The starting design is a 125-residue nanobody against a DUF5675 family protein from Helicobacter pylori. All structures and outcomes here are computed, so every change in binding is a prediction rather than a measurement.

Target: MSKLMILKINRIKQNSKFTSGRFELLDNGQVIQNGATLELGLGECIANGEYSIKWYFSPKNKLFVPLLYSDTLDQNRYIEIHVGNTTKDTQGCILIGKYPTGNGDSIGESRLALYELQFNTKFHEFKVIIS

Starting design: QVQLVESGGGSVQAGGSLRLSCAASGKTSSIDIMGWFRQAPGKEREGVAALTWSGTPFYYADSVKGRFTVSLDNAKNTVYLQMNSLKPEDTALYYCAAIDYSRYGRGDPRDLPYWGQGTQVTVSA

Co-folded model of the target and the binder:
């Protein structure tokens, strides 16, 4: 019996400077983790849709992160879900944290949110749905 | 190289308490996070609690929140799991795990943790 986990990212606010959202990690339909996301602004984000991940060791962050890919997103573009608190910490990746901060343009406890994701998924691969 | 040794398991009545210990030795300065997992018969191993090597907890399973506390004694390189208000469903083999991201490479991250051999906790009604 394979266990399918899904990380749902719901983009909530998007302007020219940032994209903020929420995520839920689902295990057989049950939410087992939730938090906040932050991305670059309009026109600088990957498309809504479904993505696969593989775990990739990020030298910059010094930890394993999900690396996204799909039929329309090549893994060699290195679009990751990784640590960071503001859009200054990304060139197109999705930042993950426990909660939004500031005026919605930053997120808090990013590294701990990523550690929690690692523990919940046990480094198994999962699907990402962005909407 | 990190070695982990768990202790403190045993049998206890429901409502009782136990404190598990996980002593780390070897290249412990390289540890980034440590945690506790458990596995009951016929079930998958599940995460219980985890903290950073600086002592900041970042994970508790919903089933143990408010009852279990993870902590670190830096001087002894030992992580504790204080388990209070124990229930029969907490019966499991409890494992300590440590992650040292400097062990990375092109390998599978599921091979990254160091594991102890486990300590049994049995909670009777």
């Amino acid at each position: 019996m394979s266990k399918l986990m899904i990380l749902k990212i719901n983009r909530i606010k998007q302007n020219s400077k940032f994209t903020s959202g929420r995520f839920e990690l689902l295990d057989n339909g049950q939410v087992i983790q939730n938090g906040a996301t932050l991305e670059l602004g309009l026109g600088e984000c990957i498309a809504n849709g479904e993505y696969s991940i593989k775990w990739y060791f990020s030298p910059k962050n010094k930890l394993f992160v999900p690396l996204l890919y799909s039929d329309t997103l090549d893994q060699n573009r290195y679009i990751e879900i990784h640590v960071g608190n503001t859009t200054k910490d990304t060139q197109g990746c999705i930042l993950i944290g426990k909660y939004p901060t500031g005026n919605g343009d930053s997120i808090g406890e990013s590294r701990l949110a990523l550690y929690e994701l690692q523990f919940n998924t046990k480094f198994h691969e999962f699907k990402v749905i962005i909407s | 190289q990190v070695q982990l040794v768990e202790s403190g398991g045993g049998s206890v009545q429901a409502g009782g308490s136990l404190r598990l210990s996980c002593a780390a030795s070897g290249k412990t300065s390289s540890i980034d996070i440590m945690g506790w997992f458990r596995q009951a018969p016929g079930k998958e191993r599940e995460g219980v609690a985890a903290l950073t090597w600086s002592g900041t907890p970042f994970y508790y399973a919903d089933s143990v929140k408010g009852r279990f506390t993870v902590s670190l004694d830096n001087a002894k390189n030992t992580v504790y799991l204080q388990m209070n208000s124990l229930k029969p469903e907490d019966t499991a083999l409890y494992y300590c795990a440590a992650i040292d991201y400097s062990r990375y490479g092109r390998g599978d991250p599921r091979d990254l943790p160091y594991w102890g051999q486990g300590t049994q906790v049995t909670v009777s009604a």

Numbering is sequential along each chain, not by an antibody scheme. The binder's Ile33 (CDR1), Phe37 (framework) and Ala50, Thr52, Phe58 and Tyr59 (CDR2) sit against a target helix bearing Leu112, Tyr115, Glu116, Phe119 and Asn120. CDR3 covers a neighboring, largely aromatic patch of the target: Trp55, Phe57, Leu63, Phe64 and Phe123. Each variant is compared with the reference, meaning the best design so far.

## Phe58 to Gln

Phenylalanine 58 to glutamine on the binder: predicted binding is far down on the reference, the starting design. In CDR2, Phe58 lies across the target's Leu112, Tyr115, Glu116 and Phe119. The variant has no reliable docked position, which suggests that a flexible, polar amide cannot replace a broad ring on this mostly nonpolar surface.

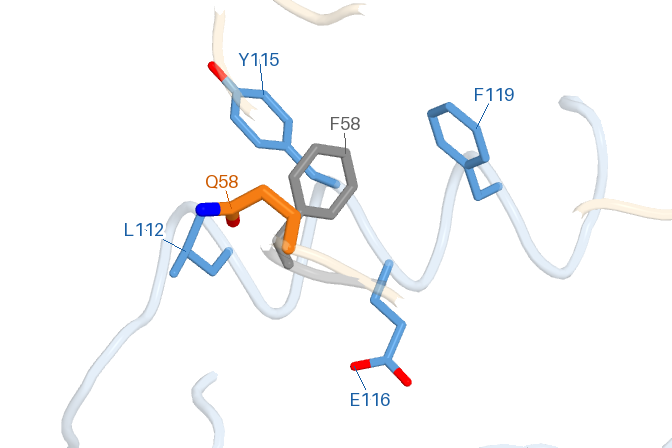
Phenylalanine 58 to glutamine, overlaid on the reference pose, with the old side chain gray, the new one orange and the target's Leu112, Tyr115, Glu116 and Phe119 blue. In every panel, a dashed line is a polar contact in that particular model; a bond that most other predictions lack is treated as absent in the text.

## Tyr104 to Phe

In silico, the tyrosine 104 to phenylalanine variant's affinity is on par with the reference. Tyr104, in CDR3, rests on the target's Phe57, while Phe104 has no consistent partner. The binder's Ile99 and Tyr101 also let go of the target's Phe123 and Phe64, respectively. These contacts and the hydroxyl seem to matter little. The reference stays.

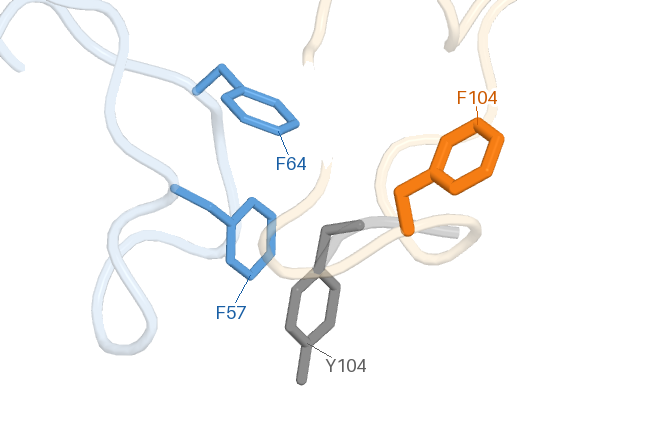
Tyrosine 104 to phenylalanine, with the target's Phe57 and Phe64.

## Ala50 to Glu

Taken alone, the alanine 50 to glutamate variant is predicted to bind far less tightly than the reference. The methyl group of Ala50, in CDR2, meets the target's Phe119. Glutamate probably crowds that ring and buries a charge, and the model no longer places the binder with confidence.

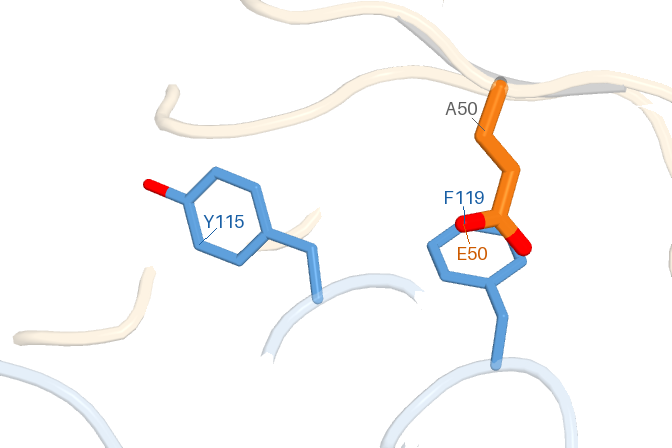
Alanine 50 to glutamate, overlaid on the reference pose, with the target's Tyr115 and Phe119.

## Gly107 to Ser

With glycine 107 to serine, the binder likely ranks alongside the reference. Either residue at this CDR3 position only grazes the target's Phe64, so there appears to be room for a small side chain but little to gain. The binder's Tyr101 loses its contact with Phe64 at no evident cost. The substitution is not kept.

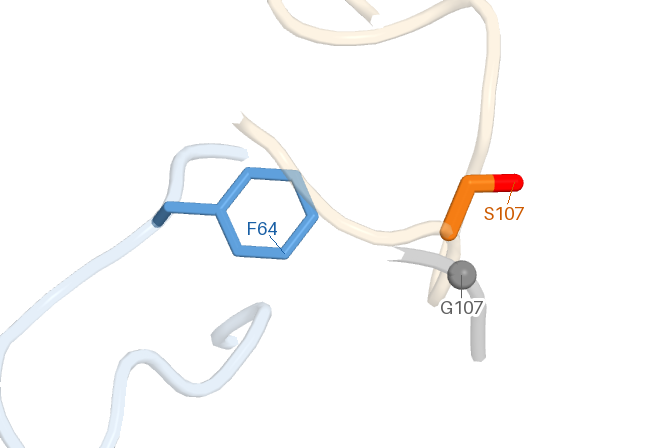
Glycine 107 to serine, with the target's Phe64.

## Phe58 to Pro

Checked in silico, phenylalanine 58 to proline looks like a large downgrade. The aromatic cover over the target's Leu112, Tyr115, Glu116 and Phe119 is removed, and no dependable pose emerges. Proline is nonpolar, but it is probably too short to span these residues and may also distort CDR2.

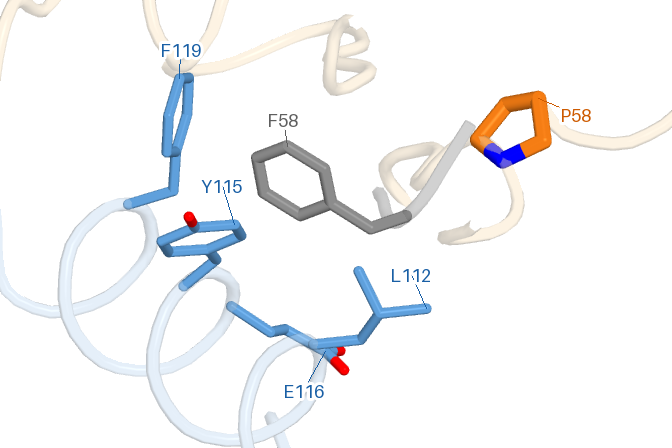
Phenylalanine 58 to proline, overlaid on the reference pose, with the target's Leu112, Tyr115, Glu116 and Phe119.

## Gly35 to Pro

As a result of glycine 35 to proline, predicted affinity decreases. Gly35, at the end of CDR1, only brushes the target's Phe119, yet the variant's placement is uncertain. So light a contact hardly explains the loss. Proline more likely strains the backbone or takes up space that glycine leaves free.

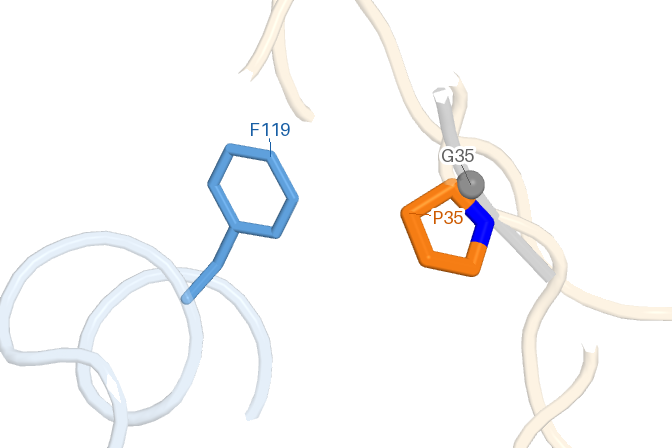
Glycine 35 to proline, with the target's Phe119.

## Pro109 to Asp

Proline 109 to aspartate on the binder: computed binding is sharply down on the reference. Pro109, in CDR3, nestles among the target's Trp55, Phe64 and Phe123, and proline rings stack well on aromatic faces. Aspartate would put a charge there and loosen the loop, either of which could explain why the variant finds no convincing pose.

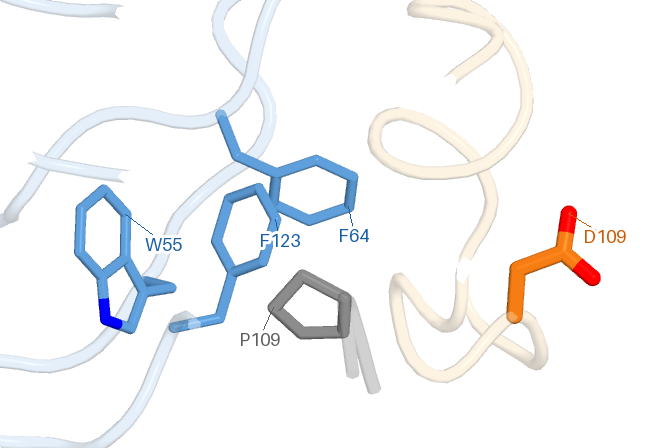
Proline 109 to aspartate, overlaid on the reference pose, with the target's Trp55, Phe64 and Phe123.

## Ile33 to Lys

In silico, the isoleucine 33 to lysine variant's affinity declines steeply from the reference. Ile33, in CDR1, presses against the target's Tyr115 and Phe119, whereas the variant cannot be placed reliably. A compact hydrophobic side chain seems to suit these rings much better than a long, charged one.

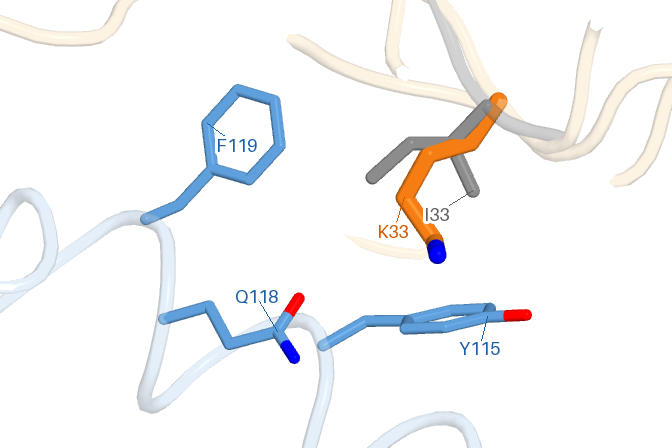
Isoleucine 33 to lysine, overlaid on the reference pose, with the target's Tyr115, Gln118 and Phe119.

## Tyr101 to Leu

Taken alone, the tyrosine 101 to leucine variant is expected to bind much more weakly than the reference. Tyr101, in CDR3, contacts the target's Leu63, Phe64 and Gln118 and hydrogen-bonds to the last. With leucine the pose becomes uncertain. Hydrophobicity alone appears insufficient, though ring and hydroxyl are lost together, so their contributions cannot be separated.

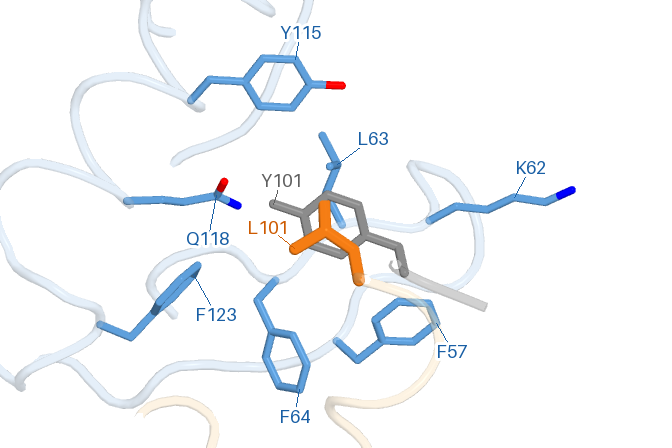
Tyrosine 101 to leucine, with the target's Phe57, Lys62, Leu63, Phe64, Tyr115, Gln118 and Phe123.

## Arg106 to Gly

With arginine 106 to glycine, the binder likely ranks above the reference. Neither residue at this CDR3 position touches the target consistently, and the binder's Ile99 and Pro109 lose contact with the target's Phe123 and Trp55, respectively. The contacts do not explain the gain, which might reflect a freer loop or less positive charge. This variant becomes the reference.

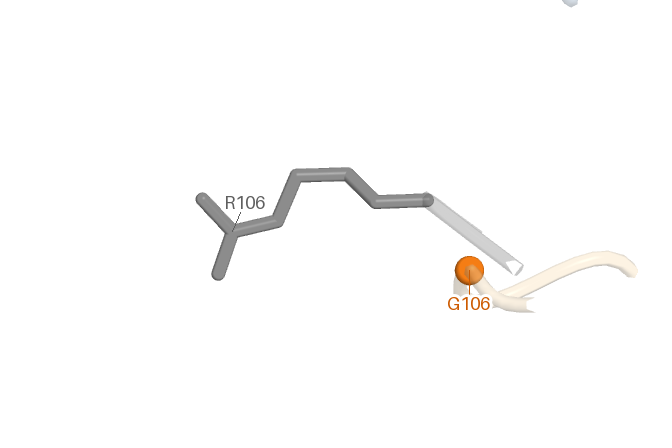
Arginine 106 to glycine, with no target residue near enough to draw.

## Thr52 to Ala

Checked in silico, threonine 52 to alanine looks like an upgrade. Both residues at this CDR2 position lean on the target's Tyr115. The binder's Ile99 picks up the target's Phe119, while its Tyr101 gives up a contact with Tyr115. A smaller side chain without a hydroxyl may let the helix settle more comfortably. Ala52 joins Gly106 in the reference.

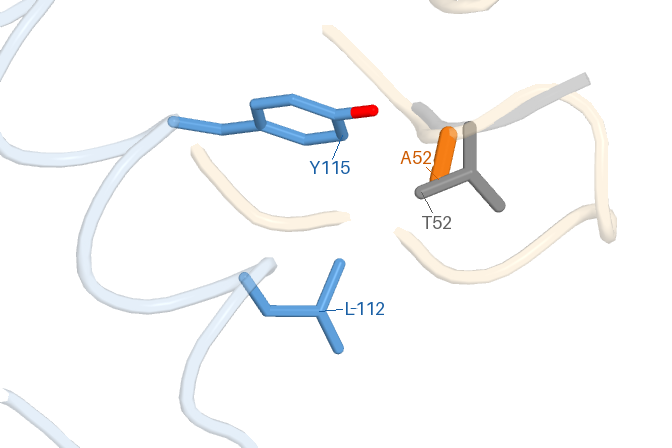
Threonine 52 to alanine, with the target's Leu112 and Tyr115.

## Pro113 to Leu

As a result of proline 113 to leucine, modelled affinity increases. Pro113, late in CDR3, has no regular partner, but leucine reaches the target's Lys122, plausibly along its hydrocarbon stem. The binder's Phe37 also meets Lys122, its Tyr59 contacts the target's Glu116, and its Phe58 forms a backbone hydrogen bond to the target's Lys98.

Meanwhile the binder's Ile33 and Ile99 leave the target's Phe119, and its Thr56 leaves the target's Leu112. The gain may therefore owe something to a shift in seating. Leu113 is carried into the reference.

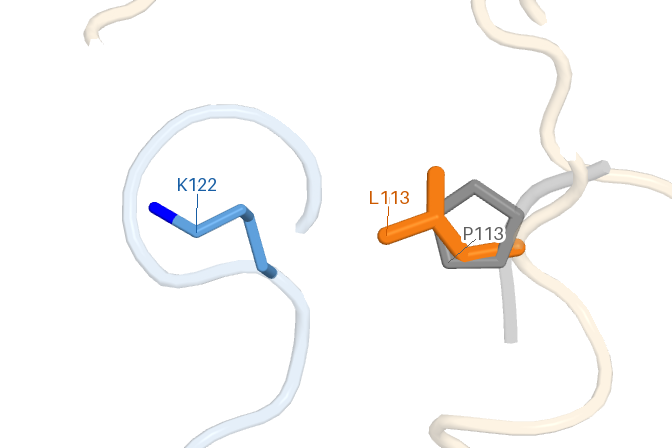
Proline 113 to leucine, with the previous binder overlaid on the new pose, beside the target's Lys122.

## Phe58 to Asp

Phenylalanine 58 to aspartate on the binder: expected binding is far down on the reference. Phe58 covers the target's Leu112, Tyr115 and Glu116 and bonds to Lys98, while aspartate merely skims Lys98. The binder's Tyr59 also loses the target's Phe119. New contacts from the binder's Asp32 to Tyr115, including a hydrogen bond, and from its Ile33 to Glu116 do not compensate. Lost packing is the likely cause, perhaps worsened by repulsion from Glu116.

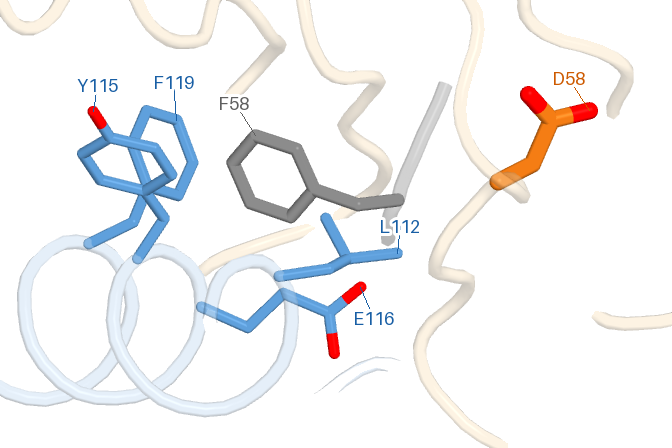
Phenylalanine 58 to aspartate, with the target's Leu112, Tyr115, Glu116 and Phe119.

## Leu112 to Phe

In silico, the leucine 112 to phenylalanine variant's affinity falls far below the reference. At this CDR3 position, both side chains touch the target's Phe64 and Phe123. Elsewhere, however, the contacts that the binder's Phe37, Phe58 and Tyr59 gained with Leu113 disappear, and those lost then return. The bulkier ring may push the binder out of its seating, though that reversal alone does not account for so large a drop.

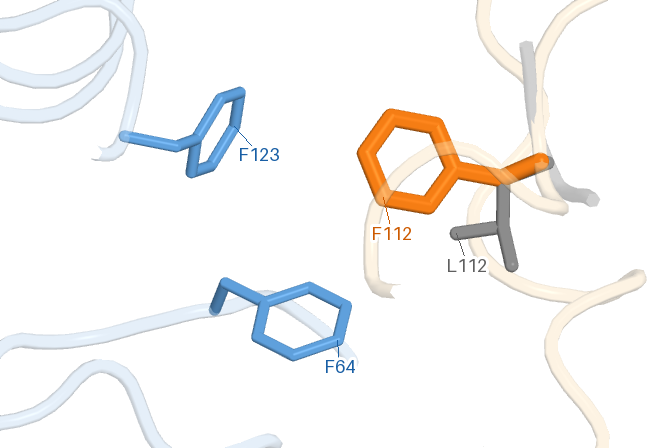
Binder leucine 112 to phenylalanine, with the previous binder overlaid on the new pose, beside the target's Phe64 and Phe123.

## Phe58 to Ile

Taken alone, the phenylalanine 58 to isoleucine variant is predicted to bind less tightly than the reference. Isoleucine keeps the backbone hydrogen bond to the target's Lys98 and the packing on Leu112 and Tyr115, but loses Glu116. The binder's Glu44 gains contact with the target's Ser2, including a hydrogen bond to its backbone. A branched hydrophobe seems to do only part of the ring's job, and Phe58 stays.

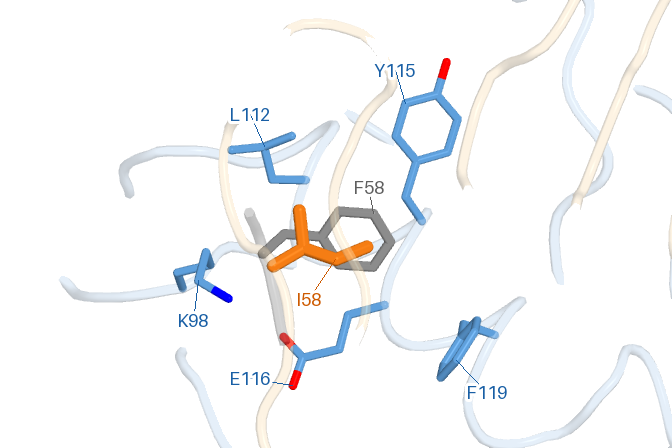
Phenylalanine 58 to isoleucine, with the target's Lys98, Leu112, Tyr115, Glu116 and Phe119.

## The final design

The best design combines arginine 106 to glycine, threonine 52 to alanine and proline 113 to leucine. It is predicted to bind far better than the start, with a confidently modelled interface.

Final design: QVQLVESGGGSVQAGGSLRLSCAASGKTSSIDIMGWFRQAPGKEREGVAALAWSGTPFYYADSVKGRFTVSLDNAKNTVYLQMNSLKPEDTALYYCAAIDYSRYGGGDPRDLLYWGQGTQVTVSA

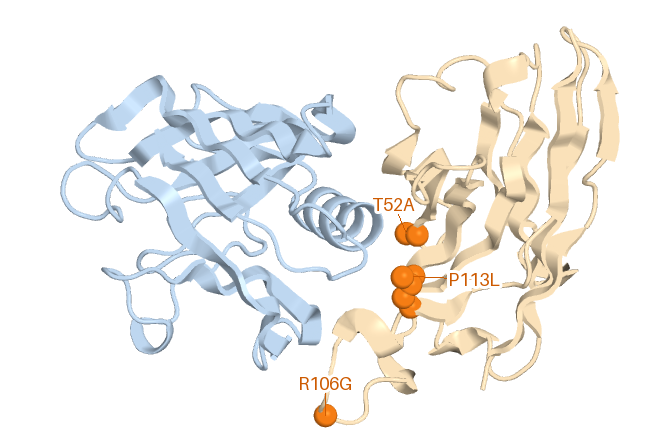
The final complex, with the target pale blue, the binder pale orange and the side chains that differ from the start as orange spheres.

On the target's helix, the predictions favor nonpolar cover around Tyr115 and Phe119: an aromatic ring at binder position 58, isoleucine at 33 and small alanines at 50 and 52. On the aromatic patch around the target's Phe64, they favor the binder's Tyr101 for packing and hydrogen bonding, Pro109 among the rings, and leucine over phenylalanine at 112. They also favor leucine at binder position 113, against the target's Lys122, and glycine over arginine at 106, while 104 and 107 tolerate conservative changes.

The binder changes they disfavor are the charged residues tried at 33, 50, 58 and 109, proline at 35 or 58, and loss of the aromatic side chain at 58 or 101.